# Side-chain replacements in a minibinder against a Bacillaceae N-acetyltransferase domain-containing protein

Target sequence: MNLIKRSSLKEMNPSQLELVLAWRNQFFVRSVMYQDEEITFEQHHKWFAGIQADHTKQVKVFYFDDQPMGVVQISLDEQNKRAEWGFYIGEPQAPRGIGKLMGYLAIEYIFQQLSVRKLCAEVLSINAKSVHYHKKLGFQVEGNLKGHILKENQSVDVILMSLFPKDWNEKRVDILKQIEGRII

Starting minibinder, 93 residues: MSEEIDKELLEYIKKALKQIKKFLKKYLKEKDESFRFFIEDRFEFLVEVVKEVKNKKELDEVKEEIKQFIILFKILFPGDDINKELEKIKNSI

A model of the two together, with the target as the first chain:
Amino acid sequence: MNLIKRSSLKEMNPSQLELVLAWRNQFFVRSVMYQDEEITFEQHHKWFAGIQADHTKQVKVFYFDDQPMGVVQISLDEQNKRAEWGFYIGEPQAPRGIGKLMGYLAIEYIFQQLSVRKLCAEVLSINAKSVHYHKKLGFQVEGNLKGHILKENQSVDVILMSLFPKDWNEKRVDILKQIEGRII
Amino acid sequence: MSEEIDKELLEYIKKALKQIKKFLKKYLKEKDESFRFFIEDRFEFLVEVVKEVKNKKELDEVKEEIKQFIILFKILFPGDDINKELEKIKNSI
Repeated sequence: MNLIKRSSLKEMNPSQLELVLAWRNQFFVRSVMYQDEEITFEQHHKWFAGIQADHTKQVKVFYFDDQPMGVVQISLDEQNKRAEWGFYIGEPQAPRGIGKLMGYLAIEYIFQQLSVRKLCAEVLSINAKSVHYHKKLGFQVEGNLKGHILKENQSVDVILMSLFPKDWNEKRVDILKQIEGRII
Repeated sequence: MSEEIDKELLEYIKKALKQIKKFLKKYLKEKDESFRFFIEDRFEFLVEVVKEVKNKKELDEVKEEIKQFIILFKILFPGDDINKELEKIKNSI
């Protein structure tokens, strides 16, 4: 487990506000988000304050070799024991394929630590990479919100994807092997 | 089942190529390095998906476009470390 030992998820702290803002405002990150306009520092600070004030929201920073690489955001529906997640790699020079390692750690945390029975994702249909990665992590498509958003005056579908602990437990060993074969 | 998976992978390839084309044009016009990082990311994805296609004949529709964009990328960014994988993919299709 050398790759797992070299990685961690930690709570985002206030000293990382500017780093995470710079990551979020990079074109390769924001171009696949619901909102693809640049975010001001005031908006970003307000977002972080809202996360800190809401026990159902969590933001983790993903580290590899003690360097911050990416962000995982988790929203909990405690009544239904359901989570929604989103993530991105923000560091432009991150090792290739590091995003799947981040996804593995986050799903392990979500299912093992947060008592979640269902993990959900919403992926823009134009983000084929994210759809493919979610499927490789064991997510299944459960819905399609047709023409749900507008980007550059074009209708974009939103794909609803889900993962259950049983399916993750069956797949996680093989996924870890795939991760170890791709990074380095 | 394999044929259905390959057709799904072909659709991912088409979407990646559309984005690569769009942002290569933007990069050539604006020289913004964030477009380069986006193009790089999409080529990394393209490499992964092409490797997963089992029947390479499913790529006949797009293979010349893939090759042309790989050649252009290597000209623009000759020192990029993804170029070894891009050459392998170009030769495999």

The site on the target, an N-acetyltransferase domain-containing protein from Bacillaceae, included the aromatic pair F27 and F28, a loop bearing P92 and R96, and a helical face running from A128 to K136. The binder met it mainly through its first two helices. All structures and binding outcomes described here came from computation, and none was measured experimentally. Each trial modified the working design, the best sequence found up to that point, and was compared with it. Replacements always refer to the binder.

## Trial 1: F23->W + K26->Y

F23->W + K26->Y sharply reduced predicted binding. In the binder's first helix, F23 had rested against target F27, while K26 had no stable partner. Larger aromatic groups could in principle cover more of this hydrophobic patch, but the variant could not be placed reliably on the target, and the starting design was retained.

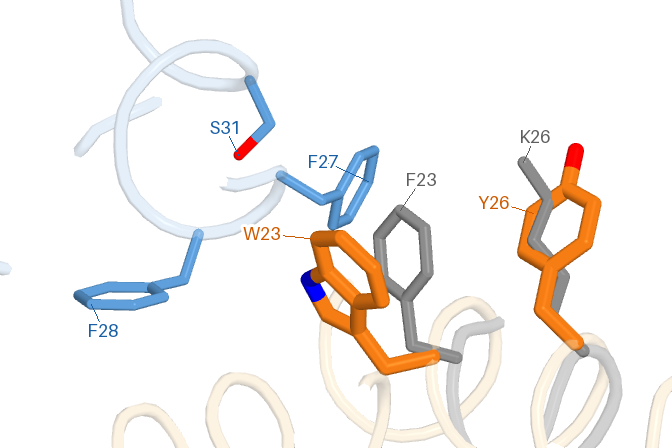
F23->W + K26->Y near target F27, F28 and S31, with old side chains in gray, new ones in orange and target residues in blue. The close-ups each come from a single predicted structure, whose polar contacts are dashed; the discussion ignores those that don't recur across predictions.

## Trial 2: F37->Y + I82->Y

Predicted binding was improved by F37->Y + I82->Y. In the second helix, F37 had contacted target F28 and P92, whereas Y37 lay along target I89, P92 and A94. In the fifth helix, Y82 contacted target R96, as the isoleucine had. Tyrosine offers a flat ring with a polar tip, which plausibly suited this partly exposed loop. Binder K22 and K26 also gained contact with target F27, although F35 and F38 lost it. Both replacements entered the working design, their separate contributions unresolved.

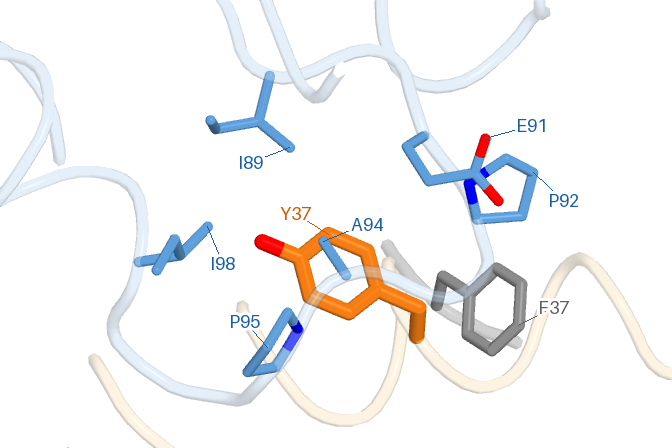
F37->Y beside target I89, P92 and A94.

## Trial 3: K15->R + Y37->K

Computed binding went down with K15->R + Y37->K. Binder K15 had hydrogen-bonded to the backbone of target S125 and leaned on A128, but arginine only grazed them. K37 contacted target F28 and P92 without reaching I89 or A94, suggesting that a flexible chain covered the loop less well than a ring. The pair was discarded.

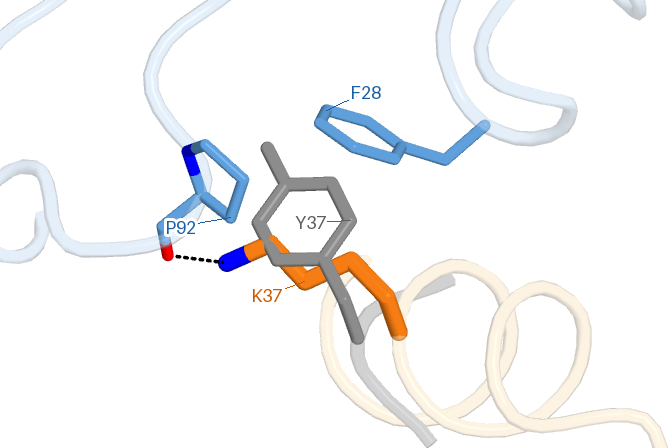
Y37->K with target F28 and P92.

## Trial 4: E8->R + E44->A

E8->R + E44->A was predicted to destabilize the complex severely. Binder E8 had formed a salt bridge with target K135, and E44 had lain against target R96. The replacements put a positive charge opposite the lysine and removed an acid beside the arginine. Either could explain why no credible binding arrangement emerged, and neither was kept.

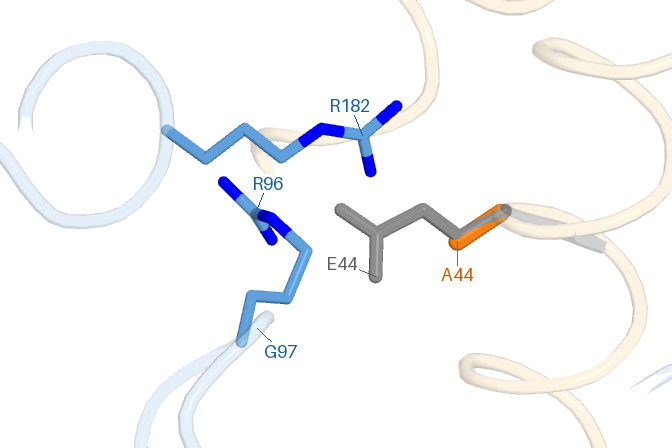
E44->A near target R96, G97 and R182.

## Trial 5: F23->L + F38->I + E48->S

With F23->L + F38->I + E48->S, computed binding fell steeply. Binder F23 had contacted target F27 and F28, while F38 sat among target Q26, F28, V29 and P92. Binder E48 had paired with target K100 and R182 and touched H132. Without these rings and this charge, the modelled binder adopted a different position, with L23 at target H55, I38 at H55 and L76, and S48 hydrogen-bonded to N13. The working design stood.

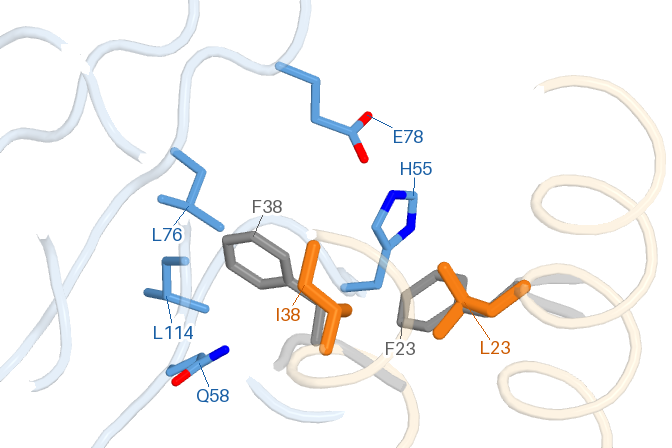
F23->L + F38->I with target H55, Q58 and L76.

## Trial 6: F35->Y + E52->S

Predicted binding was greatly reduced by F35->Y + E52->S. Binder F35 had lain against target F28, and E52 had made a hydrogen bond to target H132 and a salt bridge to K136. Serine is short and uncharged, so it probably could not fill both roles, although the added hydroxyl at position 35 may also have interfered. The variant had no dependable docking position and was dropped.

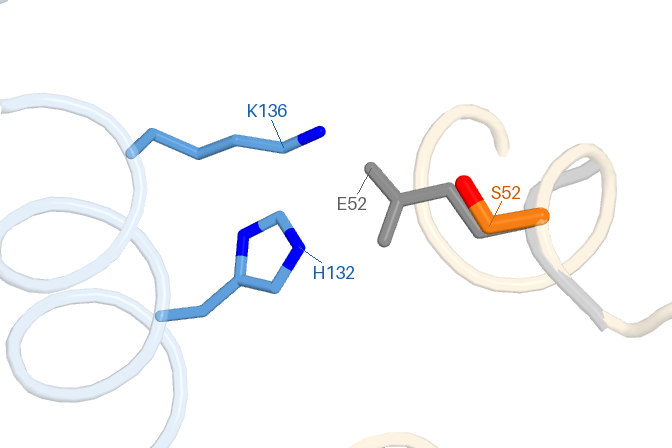
E52->S near target H132 and K136.

## Trial 7: K26->I + F38->Y + D41->S

K26->I + F38->Y + D41->S lowered computed binding drastically. Binder K26 had extended across target F27 and F28, F38 had occupied the largely nonpolar patch around target F28 and V29, and D41 had formed a salt bridge with target K129. Shorter reach, a poorly accommodated hydroxyl and lost charge pairing were all possible causes. No convincing complex was obtained to distinguish them, and the set was rejected.

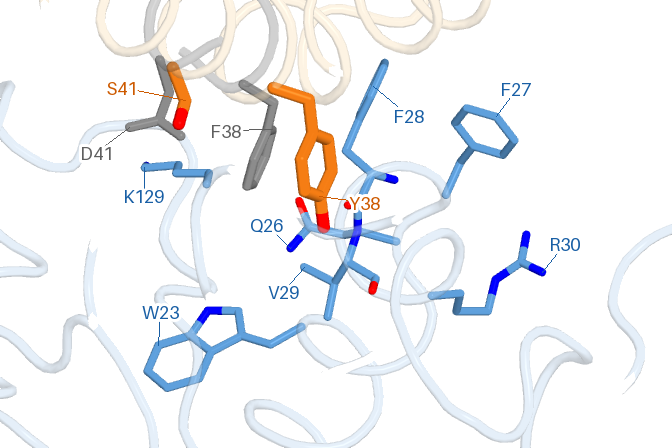
F38->Y + D41->S near target Q26, F28, V29 and K129.

## Trial 8: F23->L + D81->N

F23->L + D81->N was predicted to destabilize the complex. Leucine retained contact with target F28 but, unlike phenylalanine, missed F27. In a binder loop, neutral N81 gave up the salt bridge that aspartate had made with target R96, and the bridge from binder E40 to that arginine disappeared too. Aromatic coverage and charge pairing thus diminished together, and neither replacement was retained.

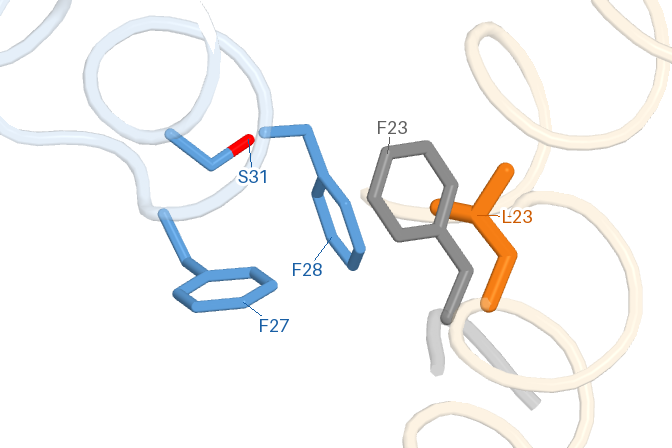
F23->L beside target F27, F28 and S31.

## Trial 9: K26->R + D80->E

Computed binding declined after K26->R + D80->E, although both replacements preserved charge. Binder R26 lost the lysine's contacts with target F27 and F28, and E80 lost the aspartate's marginal contact with target R96. Binder K22 and F23 also covered less of the aromatic pair, which suggested that position 26 mattered for its fit more than its charge. The working design stayed as it was.

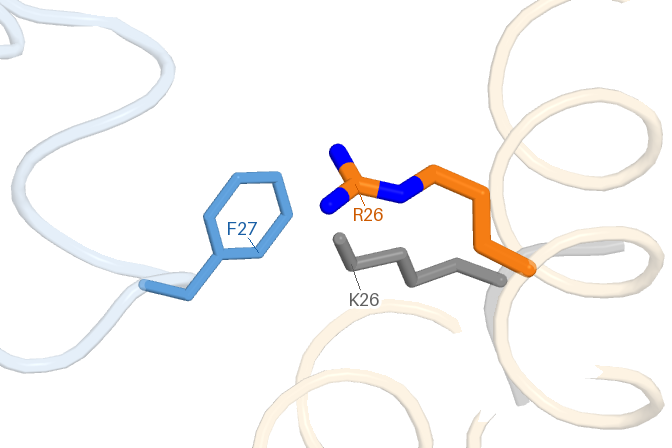
K26->R near target F27.

## Trial 10: F38->Y + V49->Q

F38->Y + V49->Q was predicted to destabilize the complex strongly. Both replacements added polarity at nonpolar side chains, F38 beside target F28 and V29, and V49 against target H132. The variant found no well-defined position and was set aside. Tyrosine at position 38 had now accompanied this result with different partners, suggesting little room for its hydroxyl, though it was never tested alone.

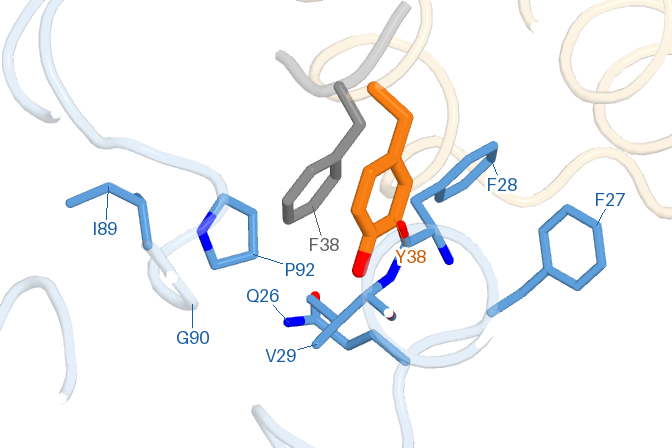
F38->Y among target Q26, F28, V29 and P92.

## Trial 11: E44->G + Y82->F

Predicted binding was reduced with E44->G + Y82->F. Binder F82 still contacted target R96, but G44 scarcely reached it. Glycine removes the acidic side chain and tends to loosen a helix, which might explain why distant contacts from binder K22, F23 and K26 to target F27 and F28 also receded. The missing tyrosine hydroxyl could have contributed, and the pair was not adopted.

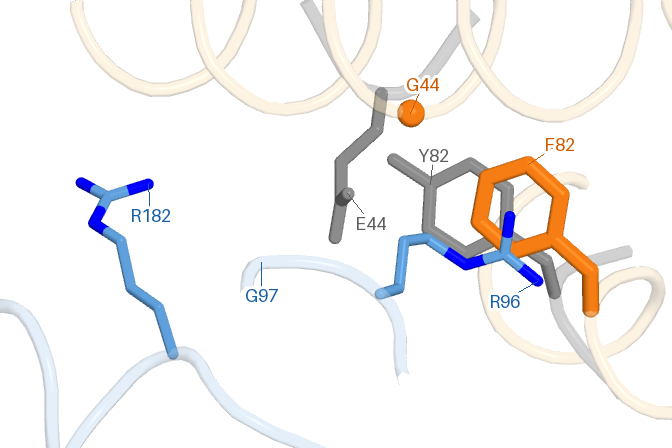
E44->G + Y82->F around target R96, G97 and R182.

## Trial 12: R42->Q + K51->N

Computed binding went up with R42->Q + K51->N. Binder R42 had held a positive charge close to target K129, whereas neutral glutamine only brushed that lysine. Position 51 made no persistent target contact before or after. Relief of repulsion was the likeliest explanation, although both replacements lowered the binder's positive charge near a basic surface. Both joined the working design.

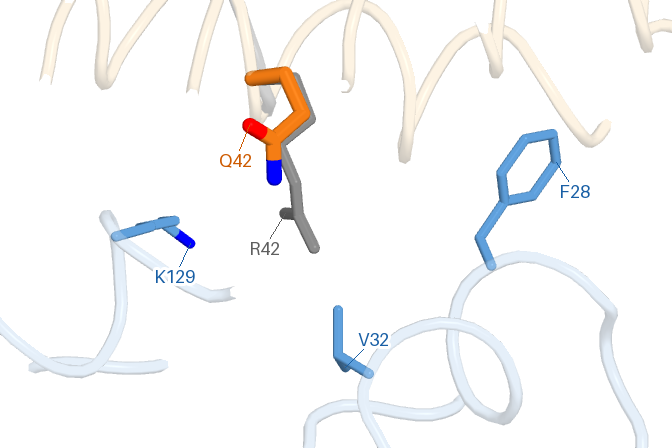
R42->Q near target F28, V32 and K129.

## Trial 13: S34->R + D41->N

S34->R + D41->N caused a large drop in predicted binding. The small binder S34 had fitted against target P92, while arginine found no lasting partner. Binder N41 hydrogen-bonded to target K129 but could not reproduce the aspartate's salt bridge. The binder shifted and lost contacts along its first helix, possibly through added bulk, weaker charge attraction or both. The variant was abandoned.

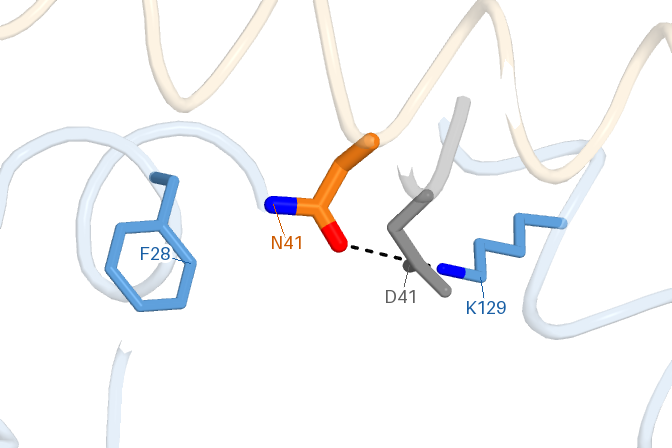
D41->N with target F28 and K129.

## Trial 14: F23->Y + F45->M

Computed binding went far down with F23->Y + F45->M. Binder F23 had contacted target F27 and F28, and the ring of F45 had spanned target A128, K129 and H132. Flexible methionine may have covered that helical face poorly, though an effect of the hydroxyl at position 23 could not be excluded. The binder's placement became uncertain, and both phenylalanines were restored.

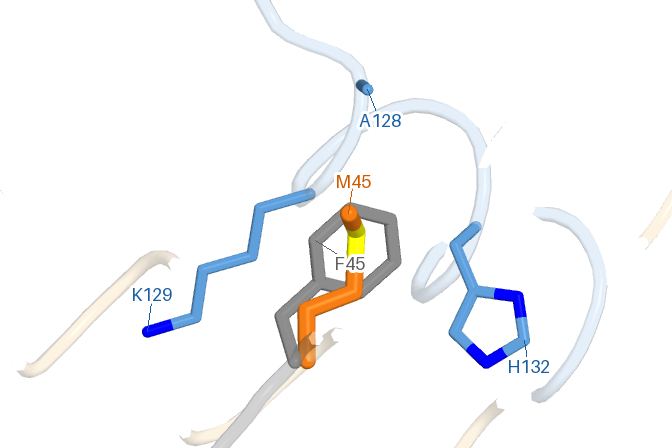
F45->M beside target A128, K129 and H132.

## Trial 15: V49->Y + E52->H

For V49->Y + E52->H, predicted binding was heavily reduced. A bulky ring replaced the compact valine against target H132, while histidine removed the negative charge facing target K136. Crowding and lost charge pairing were plausible causes, consistent with the trials of Q49 and S52. No trustworthy complex resulted, so the working design was unchanged.

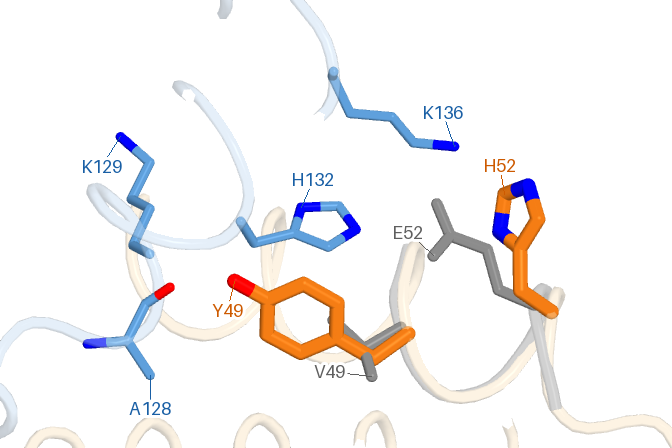
V49->Y + E52->H near target K129, H132 and K136.

## Trial 16: F35->L + Q42->Y

F35->L + Q42->Y reduced predicted binding. Leucine preserved the phenylalanine's contact with target F28, and tyrosine lay against target K129 more fully than glutamine had. The contacts did not account for the decline, and the pair was discarded.

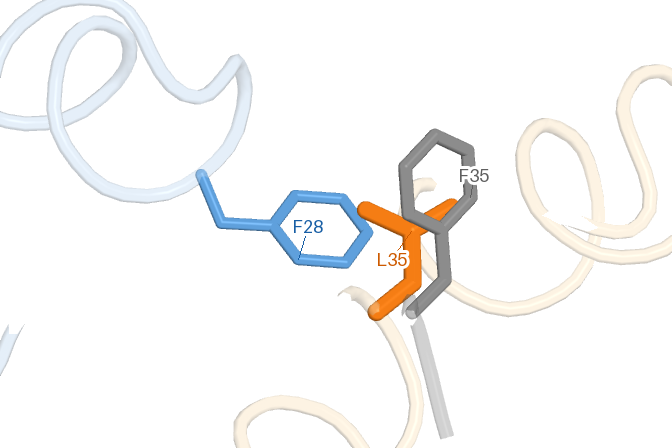
F35->L beside target F28.

## Trial 17: F35->A + V53->I

F35->A + V53->I was predicted to stabilize the complex. Even alanine maintained contact with target F28, so a ring appeared unnecessary at binder position 35. Position 53, in a binder loop, made no sustained target contact as either residue. The contacts left the gain unexplained, and both replacements were carried forward.

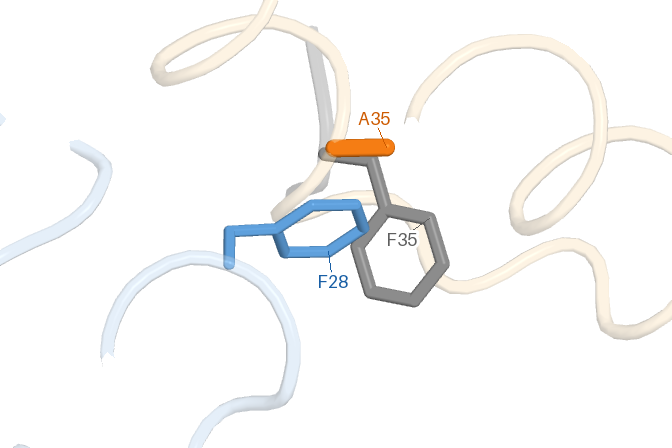
F35->A beside target F28.

## Trial 18: Q19->L + F23->W + K26->Y

Predicted binding was improved with Q19->L + F23->W + K26->Y. Binder Q19 had only skimmed target S31, V32 and I126, whereas leucine made a hydrophobic contact with V32. W23 and Y26 both lay against target F27 and F28, and W23 added a hydrogen bond to target S31. Binder S34 also gained a hydrogen bond to target Q26. All three replacements were kept.

The same aromatic pair had sharply lowered computed binding in the first trial, so its effect depended on the surrounding sequence. Removal of the F35 ring may have made room, but L19 or the other intervening replacements could also have been responsible.

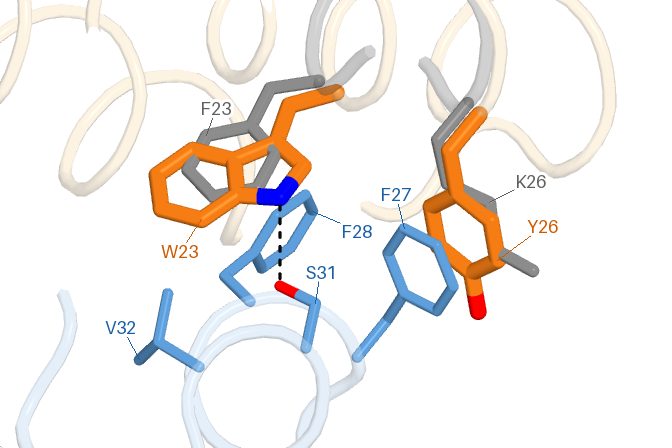
F23->W + K26->Y with target F27, F28, S31 and V32.

## The resulting design

The best design carried Q19->L + F23->W + K26->Y + F35->A + F37->Y + R42->Q + K51->N + V53->I + I82->Y. Its predicted binding was greatly improved over the start, and its interface was modelled with confidence.

Final sequence: MSEEIDKELLEYIKKALKLIKKWLKYYLKEKDESARYFIEDQFEFLVEVVNEIKNKKELDEVKEEIKQFIILFKILFPGDDYNKELEKIKNSI

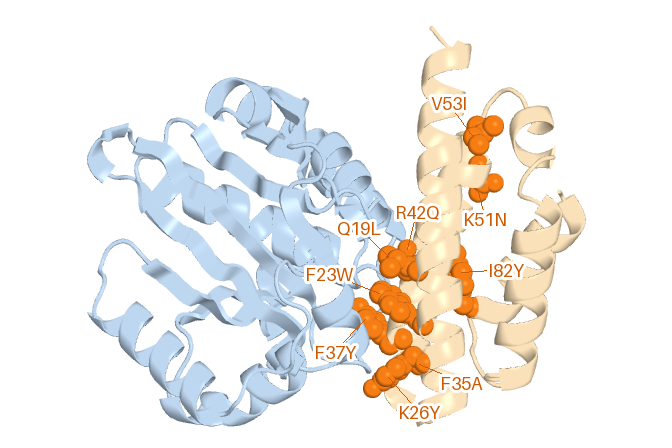
The whole final complex, with the target in pale blue, the binder in pale orange and side chains that differ from the start as orange spheres.

## What the predictions favored at this site

Because replacements were always tested in combination, these preferences remained inferences. The predictions favored aromatic coverage of target F27 and F28 by binder W23, Y26 and F38, with small residues at positions 34 and 35 and leucine at 19 against target V32. The large rings at 23 and 26 were favored only in the later sequence context. Binder Y37 suited the target loop around P92, and Y82 lay against target R96. On the target helix bearing H132, the favored arrangement kept binder Y12 and F45 as flat contact surfaces and V49 as a compact one, with K15 reaching the backbone of target S125.

Around these hydrophobic contacts, the predictions favored acids facing the target's basic residues: binder E8 opposite K135, D41 opposite K129, E48 opposite K100, E52 opposite K136, and E40, E44 and D81 around R96. A neutral glutamine was preferred at binder position 42. The changes to avoid, judging by the combinations that lowered computed binding, were removing those acids, placing positive charge beside target K129 or K135, giving up the rings at binder positions 23, 37, 38 or 45, adding a hydroxyl to F38, and enlarging S34 or V49.